Mutating a minibinder against a DUF4878 domain-containing protein

Target, from a DUF4878 domain-containing protein of Candidatus Viridilinea mediisalina: MALLVALLLSACGGATTETAPPAGQAPAASEGPEDRVKGFFATLSEAFNDPNLSDEARRTELSDRLANYVEPSEQAQVRSDLQQALAEYAAADFGSMIGEEDLDIRLEVRFTVTETRLVEESADRAKVEVLEGTISTRLAGADAEQMGEFAQMINQESSISEFFGEEDDDRLIDLIKIDNVWYFTDVSDFGF

Starting binder, 63 residues: YSALILAILRVALKRMAKQLKKNDGDEEFVEEIEKAAGDDDFDEDELIEFLSEVAKRVLERRR

A model of the two together, with the target as the first chain:
Amino acid sequence: MALLVALLLSACGGATTETAPPAGQAPAASEGPEDRVKGFFATLSEAFNDPNLSDEARRTELSDRLANYVEPSEQAQVRSDLQQALAEYAAADFGSMIGEEDLDIRLEVRFTVTETRLVEESADRAKVEVLEGTISTRLAGADAEQMGEFAQMINQESSISEFFGEEDDDRLIDLIKIDNVWYFTDVSDFGF
Amino acid sequence: YSALILAILRVALKRMAKQLKKNDGDEEFVEEIEKAAGDDDFDEDELIEFLSEVAKRVLERRR
């Protein structure tokens, strides 16, 4: 009796009329080329700021997620390159890198992409322009605060265009659609 | 280093050049950095050499 009453109350409460959000959810579940670009940079920034980046299993997971943005024929190479890049970033000794071996300093980076534009689209090709976003760098580590002017040079945020380069087409990202999924192609555009 | 890491270091180098121009940087040195940092084929050894040289110059002027 109590179970039957609970079911009727749930039905009367509108639980049976509660539906998945309308058609707007289909665009979110079905990623267009601009969504793929924004998702990649969000995932990349998450990866570079993951608190467990020293853990190889975590780097492997993040590399797999990032490589899944790239066309299948290039995924294995990109996954390997990302694994190495994340390992290098996690282990980076910036002091040693610049010849200051007694300094405990690290370079930290964050990305955002806030605006894009679909420049071209055909049945299986697209170009996306990154219009707005940021890249920020910060000097971290036990000795960072005493670095004075050197830290000032690094502790800045600027347009993400600095990451892409100076030429007009450096902000253009090529995608190809394979089996109804948009993938990055010509991955050299991202410095892999 | 991976190309992705080198791209990040290139951004850092561009920022160093901008700040050196504001503070009291050697104009020829700043121009060398700006030219090199804008080159998509920037060599890893050159990038690290420029980063090290900027650090050396800035830390030497530290008092």

The site is largely hydrophobic. The binder's first helix lies along target Phe48, Val109, Phe111, Ile135 and Phe163, passes a polar patch at Thr137, Gln156, Ser158 and Glu162, and reaches Met153. Its third helix covers target Met97, Ile98, Met147 and Phe150, with Glu100 and Glu149 alongside. All structures and binding effects here are computed, not measured.

Mutations are always in the binder. Each variant is built on and compared with the current lead, the best design so far, which at first is the starting binder.

1. Q: What does Ala7→Pro/Val11→Arg do to binding? A: It is predicted to impair binding severely. In the lead, both positions rest against target Phe163, and binder Val11 also meets target Ile135 and Glu162. The variant cannot be placed reliably, so its contacts are unknown. Proline may distort the helix, and arginine may be too long and polar for the space valine fills; either could be responsible.

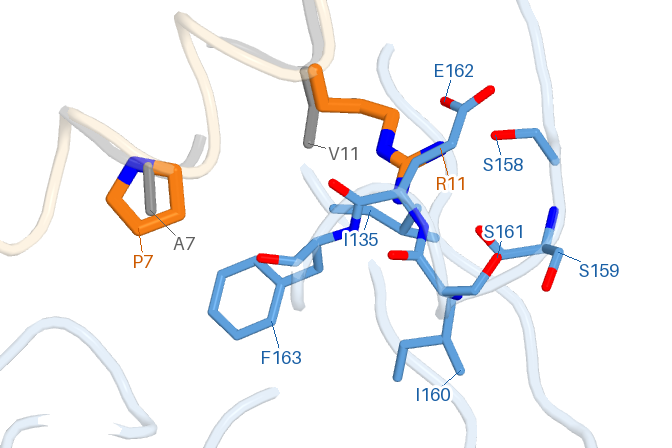
Ala7→Pro/Val11→Arg laid onto the lead's pose near target Ile135, Glu162 and Phe163, with old side chains gray, new ones orange and target residues blue. Only one of the repeated predictions is pictured each time, with dashes for its possible hydrogen bonds; a bond that most other predictions lack is treated as absent in the text.

2. Q: Does Leu20→Arg strengthen or weaken the complex? A: It weakens the modelled complex. Binder Leu20 lies against target Met153, whereas arginine only grazes target Glu149 and forms no salt bridge. The binder shifts, gaining contacts midway along its first helix and losing some at its N-terminus. Giving up hydrophobic packing for an unpaired charge is the likely cost.

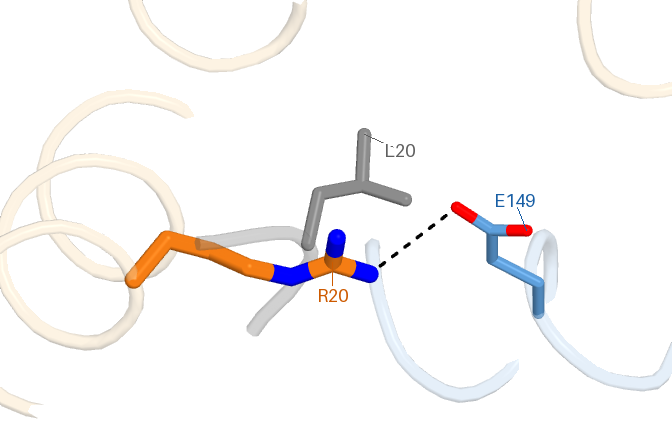
Leu20→Arg beside target Glu149, with the old binder laid onto the new pose.

3. Q: If the Ile8→Glu variant were made, would it lose its grip on the target? A: Yes, its grip is expected to loosen greatly. Binder Ile8 nestles among target Phe48, Val109 and Phe111, and with glutamate no dependable binding arrangement emerges. A carboxylate here would presumably have to shed its water with no polar partner to compensate.

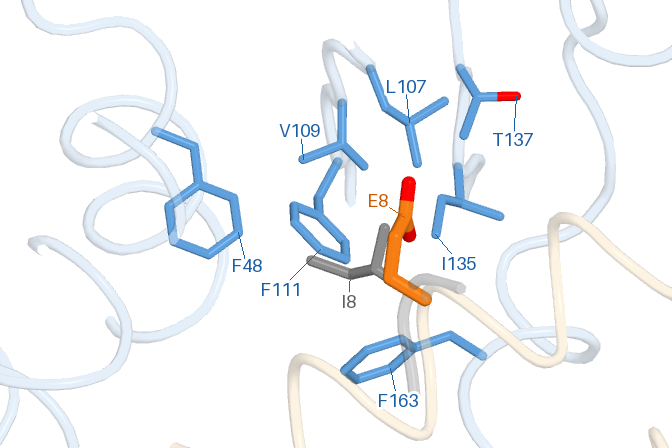
Ile8→Glu laid onto the lead's pose among target Phe48, Val109 and Phe111.

4. Q: Is Arg10→Gln/Arg15→Ala a stronger or weaker binder than the current lead? A: Weaker, by prediction. Binder position 10 hardly reaches the target with either side chain. Binder Arg15, however, hydrogen-bonds to target Thr137, Ser158 and the backbone of Ile135 and Gln156, and pairs with Glu162. Alanine offers only packing and a bond from its own backbone to target Gln156, and the binder shifts. The lost polar contacts are a plausible cause, though the two mutations are not separated.

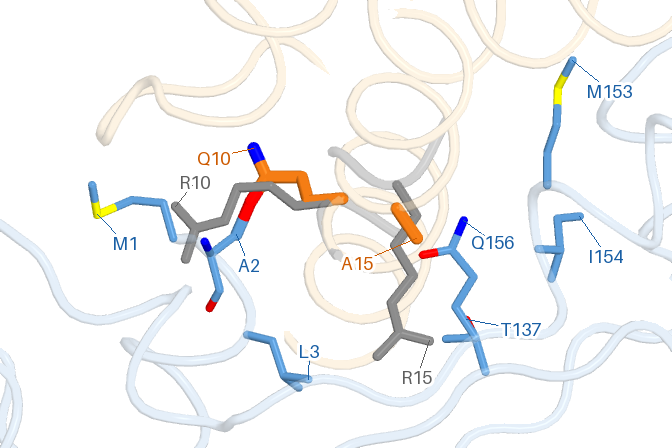
Arg10→Gln/Arg15→Ala with target Met1, Leu3, Thr137 and Gln156.

5. Q: Would Gln19→Leu/Leu51→Phe disrupt binding? A: Yes, predicted binding is badly disrupted. In the lead, binder Gln19 rests on target Met153, and binder Leu51 just brushes target Ile98. The variant yields no trustworthy placement. The rigid ring may crowd the space beside target Phe94 and Phe150, or the lost glutamine may matter; the contacts do not settle it.

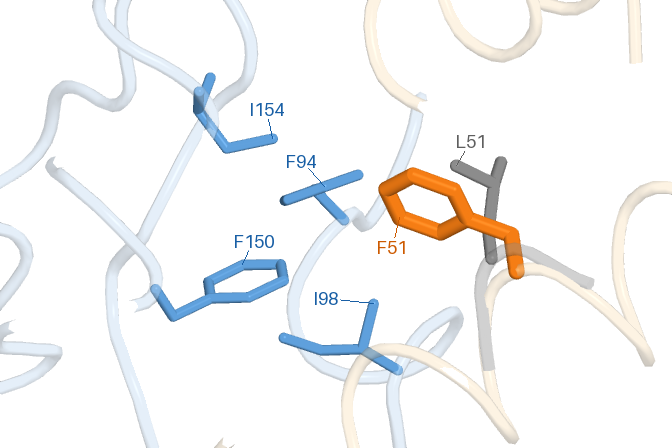
Leu51→Phe near target Phe94, Ile98, Phe150 and Ile154.

6. Q: How does Leu51→Gln rate as a change to binding? A: Most likely harmful, according to the model. Binder Leu51 makes only glancing contact with target Ile98, and glutamine merely skims Phe94, Ile98 and Phe150, so lost contacts explain little. A polar amide may be poorly accommodated in these oily surroundings, or leucine may help support the binder's own fold.

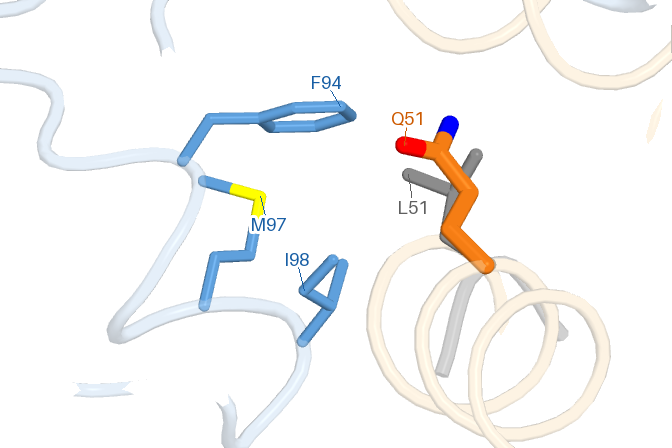
Leu51→Gln near target Phe94, Met97 and Ile98.

7. Q: What effect does Arg10→Trp/Ser52→Tyr have on binding? A: It leaves computed binding about unchanged. Binder Arg10 scarcely meets target Phe163, and tryptophan finds no lasting partner. Binder Ser52 touches target Ile98 and hydrogen-bonds to its backbone; tyrosine drops that bond but lies across Ile98 and Gly99. The added packing may balance the loss.

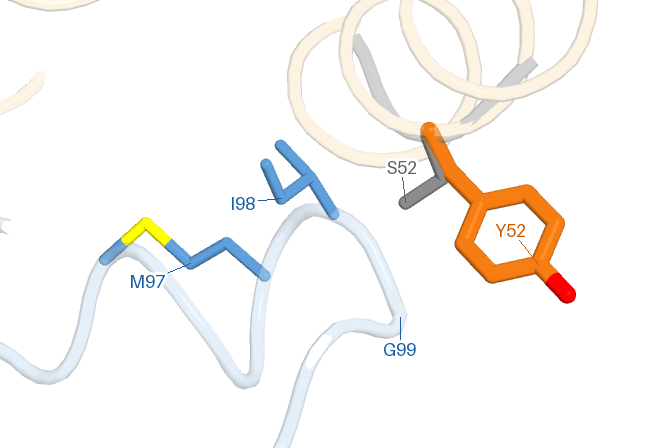
Ser52→Tyr beside target Met97, Ile98 and Gly99.

8. Q: Does Val58→Leu strengthen or weaken the complex? A: It is predicted to do neither. Both side chains sit against target Glu149, Phe150 and Met153. Leucine's extra carbon reaches no new partner, which suggests that valine already covers this patch adequately. The starting binder remains the current lead.

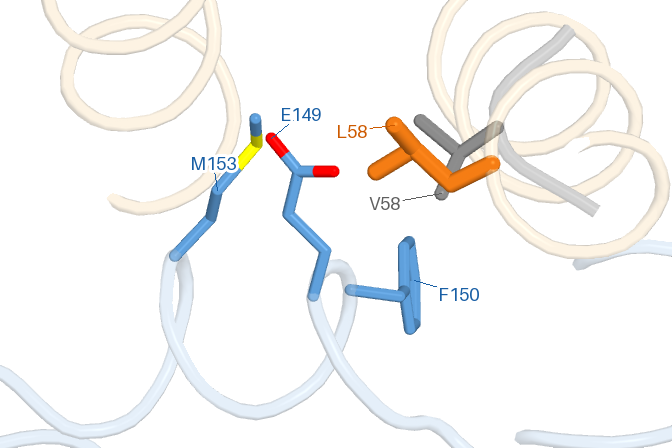
Val58→Leu against target Glu149, Phe150 and Met153.

9. Q: If the Ala12→Leu variant were made, would it lose its grip? A: No, its modelled grip tightens, and it becomes the current lead. Binder Ala12 only just reaches target Leu107, while leucine fits against Leu107, Thr137 and Ile154. It probably fills a mostly hydrophobic gap that the methyl group leaves open. The gain comes even though the binder's N-terminus loses contacts with target Glu88 and Met97.

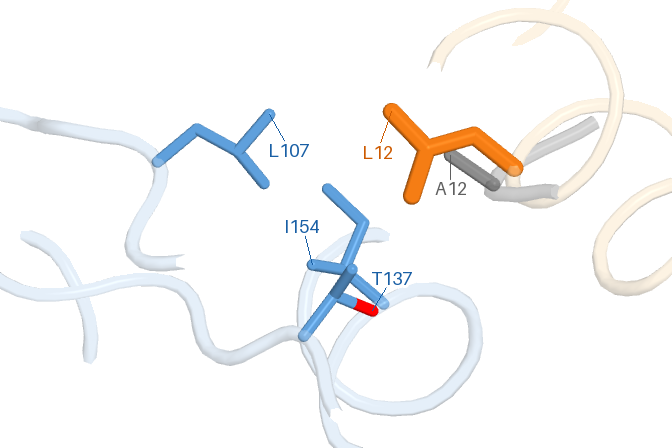
Ala12→Leu with target Leu107, Thr137 and Ile154.

10. Q: Is Ala3→Met/Ala55→Ser a stronger or weaker binder than the current lead? A: Neither; it is computed to be about on par, and is not kept. Binder position 3 exchanges a faint touch on target Gly191 for packing against target Leu7. At binder position 55, serine keeps alanine's contact with target Phe150 but loses Ile98. Both effects may be small, or they may cancel.

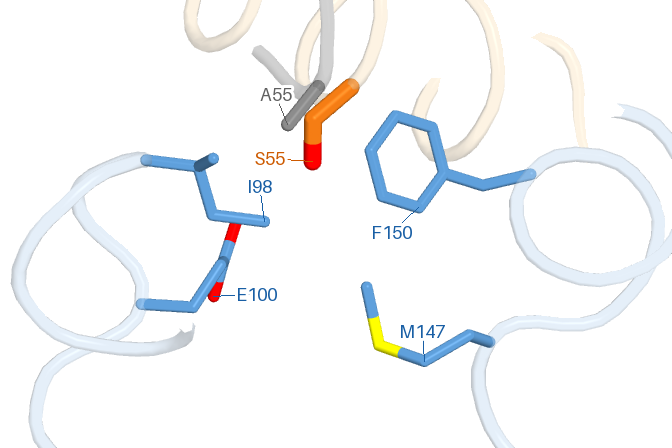
Ala55→Ser near target Ile98, Glu100, Met147 and Phe150.

11. Q: Would Arg15→Asn/Arg62→Glu disrupt binding? A: No, it enhances predicted binding, and both mutations join Leu12 in the current lead. Binder Asn15 gives up most of arginine's hydrogen bonds but still bonds to target Ser158 and lies against Gln156, so the full arginine network appears dispensable. Nearby, binder Lys14 gains a salt bridge to target Glu162. Binder Arg62 only skirts target residues 146 to 148, whereas glutamate settles against Gly148 and Glu149 and hydrogen-bonds to the latter's backbone. That closer fit may outweigh the repulsion between the two glutamates, but neither mutation can be credited alone.

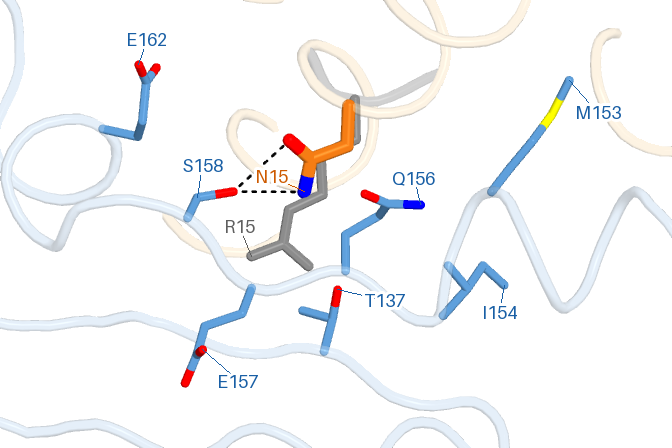
Arg15→Asn with target Thr137, Gln156, Ser158 and Glu162.

12. Q: How does Ala55→Val rate as a change to binding? A: Most likely very harmful, going by the prediction. Like alanine, valine touches target Ile98 and Phe150, and it adds Glu100. Elsewhere, binder Leu4 loses target Leu44 and binder Leu12 loses target Thr137, while N-terminal contacts return. The local contacts do not explain so large a drop. One possibility is that a branched side chain acts as a wedge where alanine or serine fits, disturbing how the first helix sits.

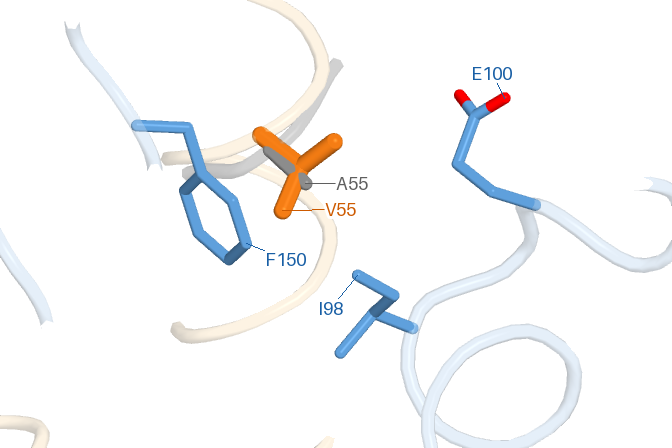
Ala55→Val with target Ile98, Glu100 and Phe150.

13. Q: What does Leu51→Lys/Glu62→Ala do to binding? A: It sharply impairs modelled binding. In this lead, binder Leu51 rests against target Phe94 and Ile98; lysine meets Met97 instead. Binder Ala62 still touches target Glu149 but lacks the backbone hydrogen bond, and binder Asn23 also loses its bond to that residue. A charge at position 51 is plausibly costly, in line with the glutamine result, though both mutations may contribute.

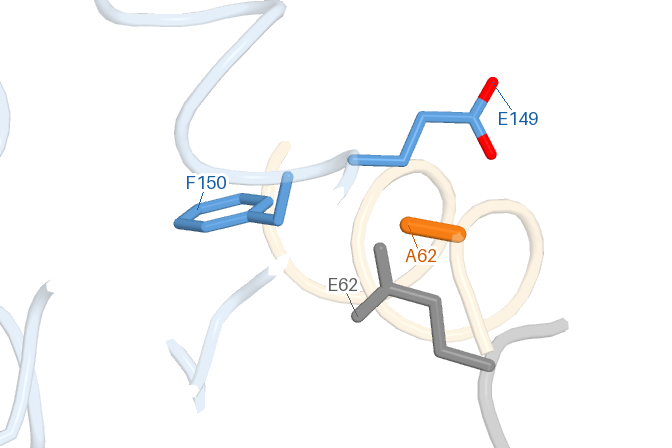
Glu62→Ala near target Glu149 and Phe150, with the old binder laid onto the new pose.

14. Q: Does Ser52→Arg/Ala55→Val strengthen or weaken the complex? A: It is expected to weaken it. Binder Ser52 touches only target Ile98, while arginine adds packing with Met97 and hydrogen bonds to the backbone of Ser96 and Met97. Binder Val55 keeps alanine's partners, target Ile98 and Phe150. The loss is smaller than with Ala55→Val alone, suggesting that arginine partly compensates, though its effect without valine is untested.

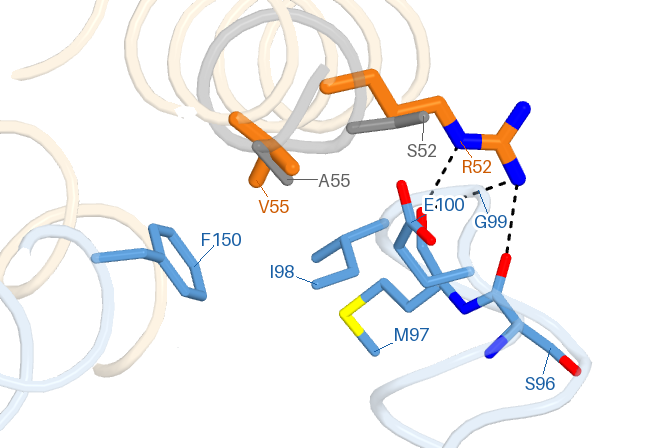
Ser52→Arg/Ala55→Val with target Ser96, Met97, Ile98 and Phe150.

15. Q: If the Leu59→Arg variant were made, would it lose its grip? A: No, its predicted grip stays about the same, and the lead is unchanged. Binder Leu59 lies against target Glu100 and Met147. Arginine retains the Met147 contact, forms a salt bridge with target Glu100 and bonds to the backbone of target Gln146. These polar interactions may do little more than repay the cost of displacing water.

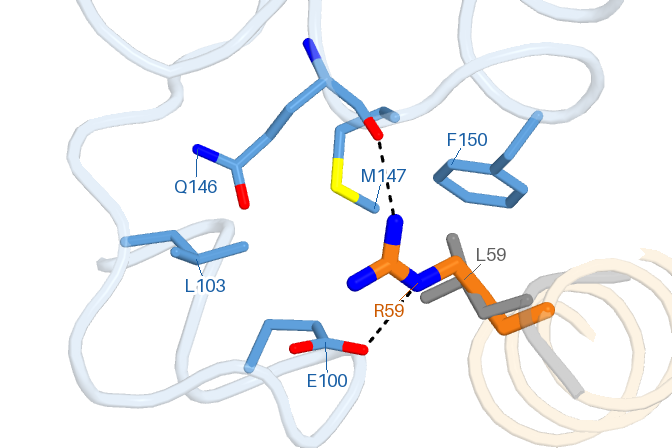
Leu59→Arg with target Glu100, Gln146 and Met147.

The best design overall is variant 11, which carries Ala12→Leu/Arg15→Asn/Arg62→Glu. It is predicted to bind far better than the starting binder, and its interface is modelled with confidence.

Final sequence: YSALILAILRVLLKNMAKQLKKNDGDEEFVEEIEKAAGDDDFDEDELIEFLSEVAKRVLERER

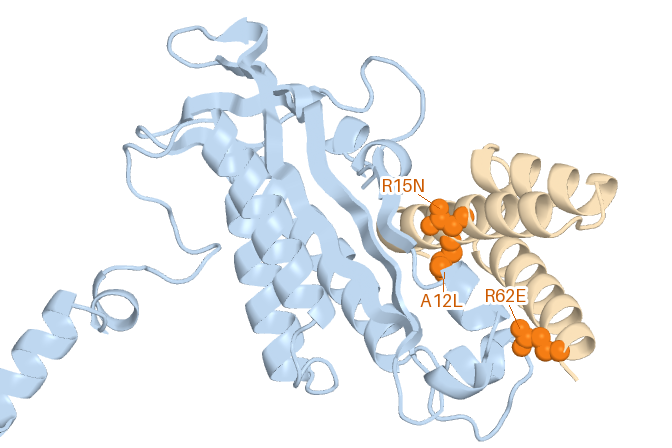
The whole final complex, with the target pale blue, the binder pale orange and the side chains from Ala12→Leu/Arg15→Asn/Arg62→Glu as orange spheres.

Against this target, the predictions favor a well-filled hydrophobic face on the binder's first helix, formed by Leu4, Ala7, Ile8, Val11, Leu12, Met16 and Leu20. Position 8 needs a nonpolar side chain for target Phe48, Val109 and Phe111. Leucine at 12, reaching target Leu107, Thr137 and Ile154, is the one mutation that improves on a lead by itself. On the binder's third helix, the predictions favor leucine at 51, a small residue at 55, and valine or leucine at 58, together covering the area around target Ile98 and Phe150.

Among the polar contacts, binder Asn15 and Glu62 are favored as a pair, hydrogen-bonding to target Ser158 and the backbone of target Glu149. Binder positions 3, 10, 52 and 59 appear tolerant, and extra contacts there do not assure better predicted binding. The changes to avoid are glutamate at 8, arginine at 20, a polar side chain at 51 and valine at 55. Proline at 7 with arginine at 11, and leucine at 19 with phenylalanine at 51, are also strongly disfavored, although they are tested only as pairs.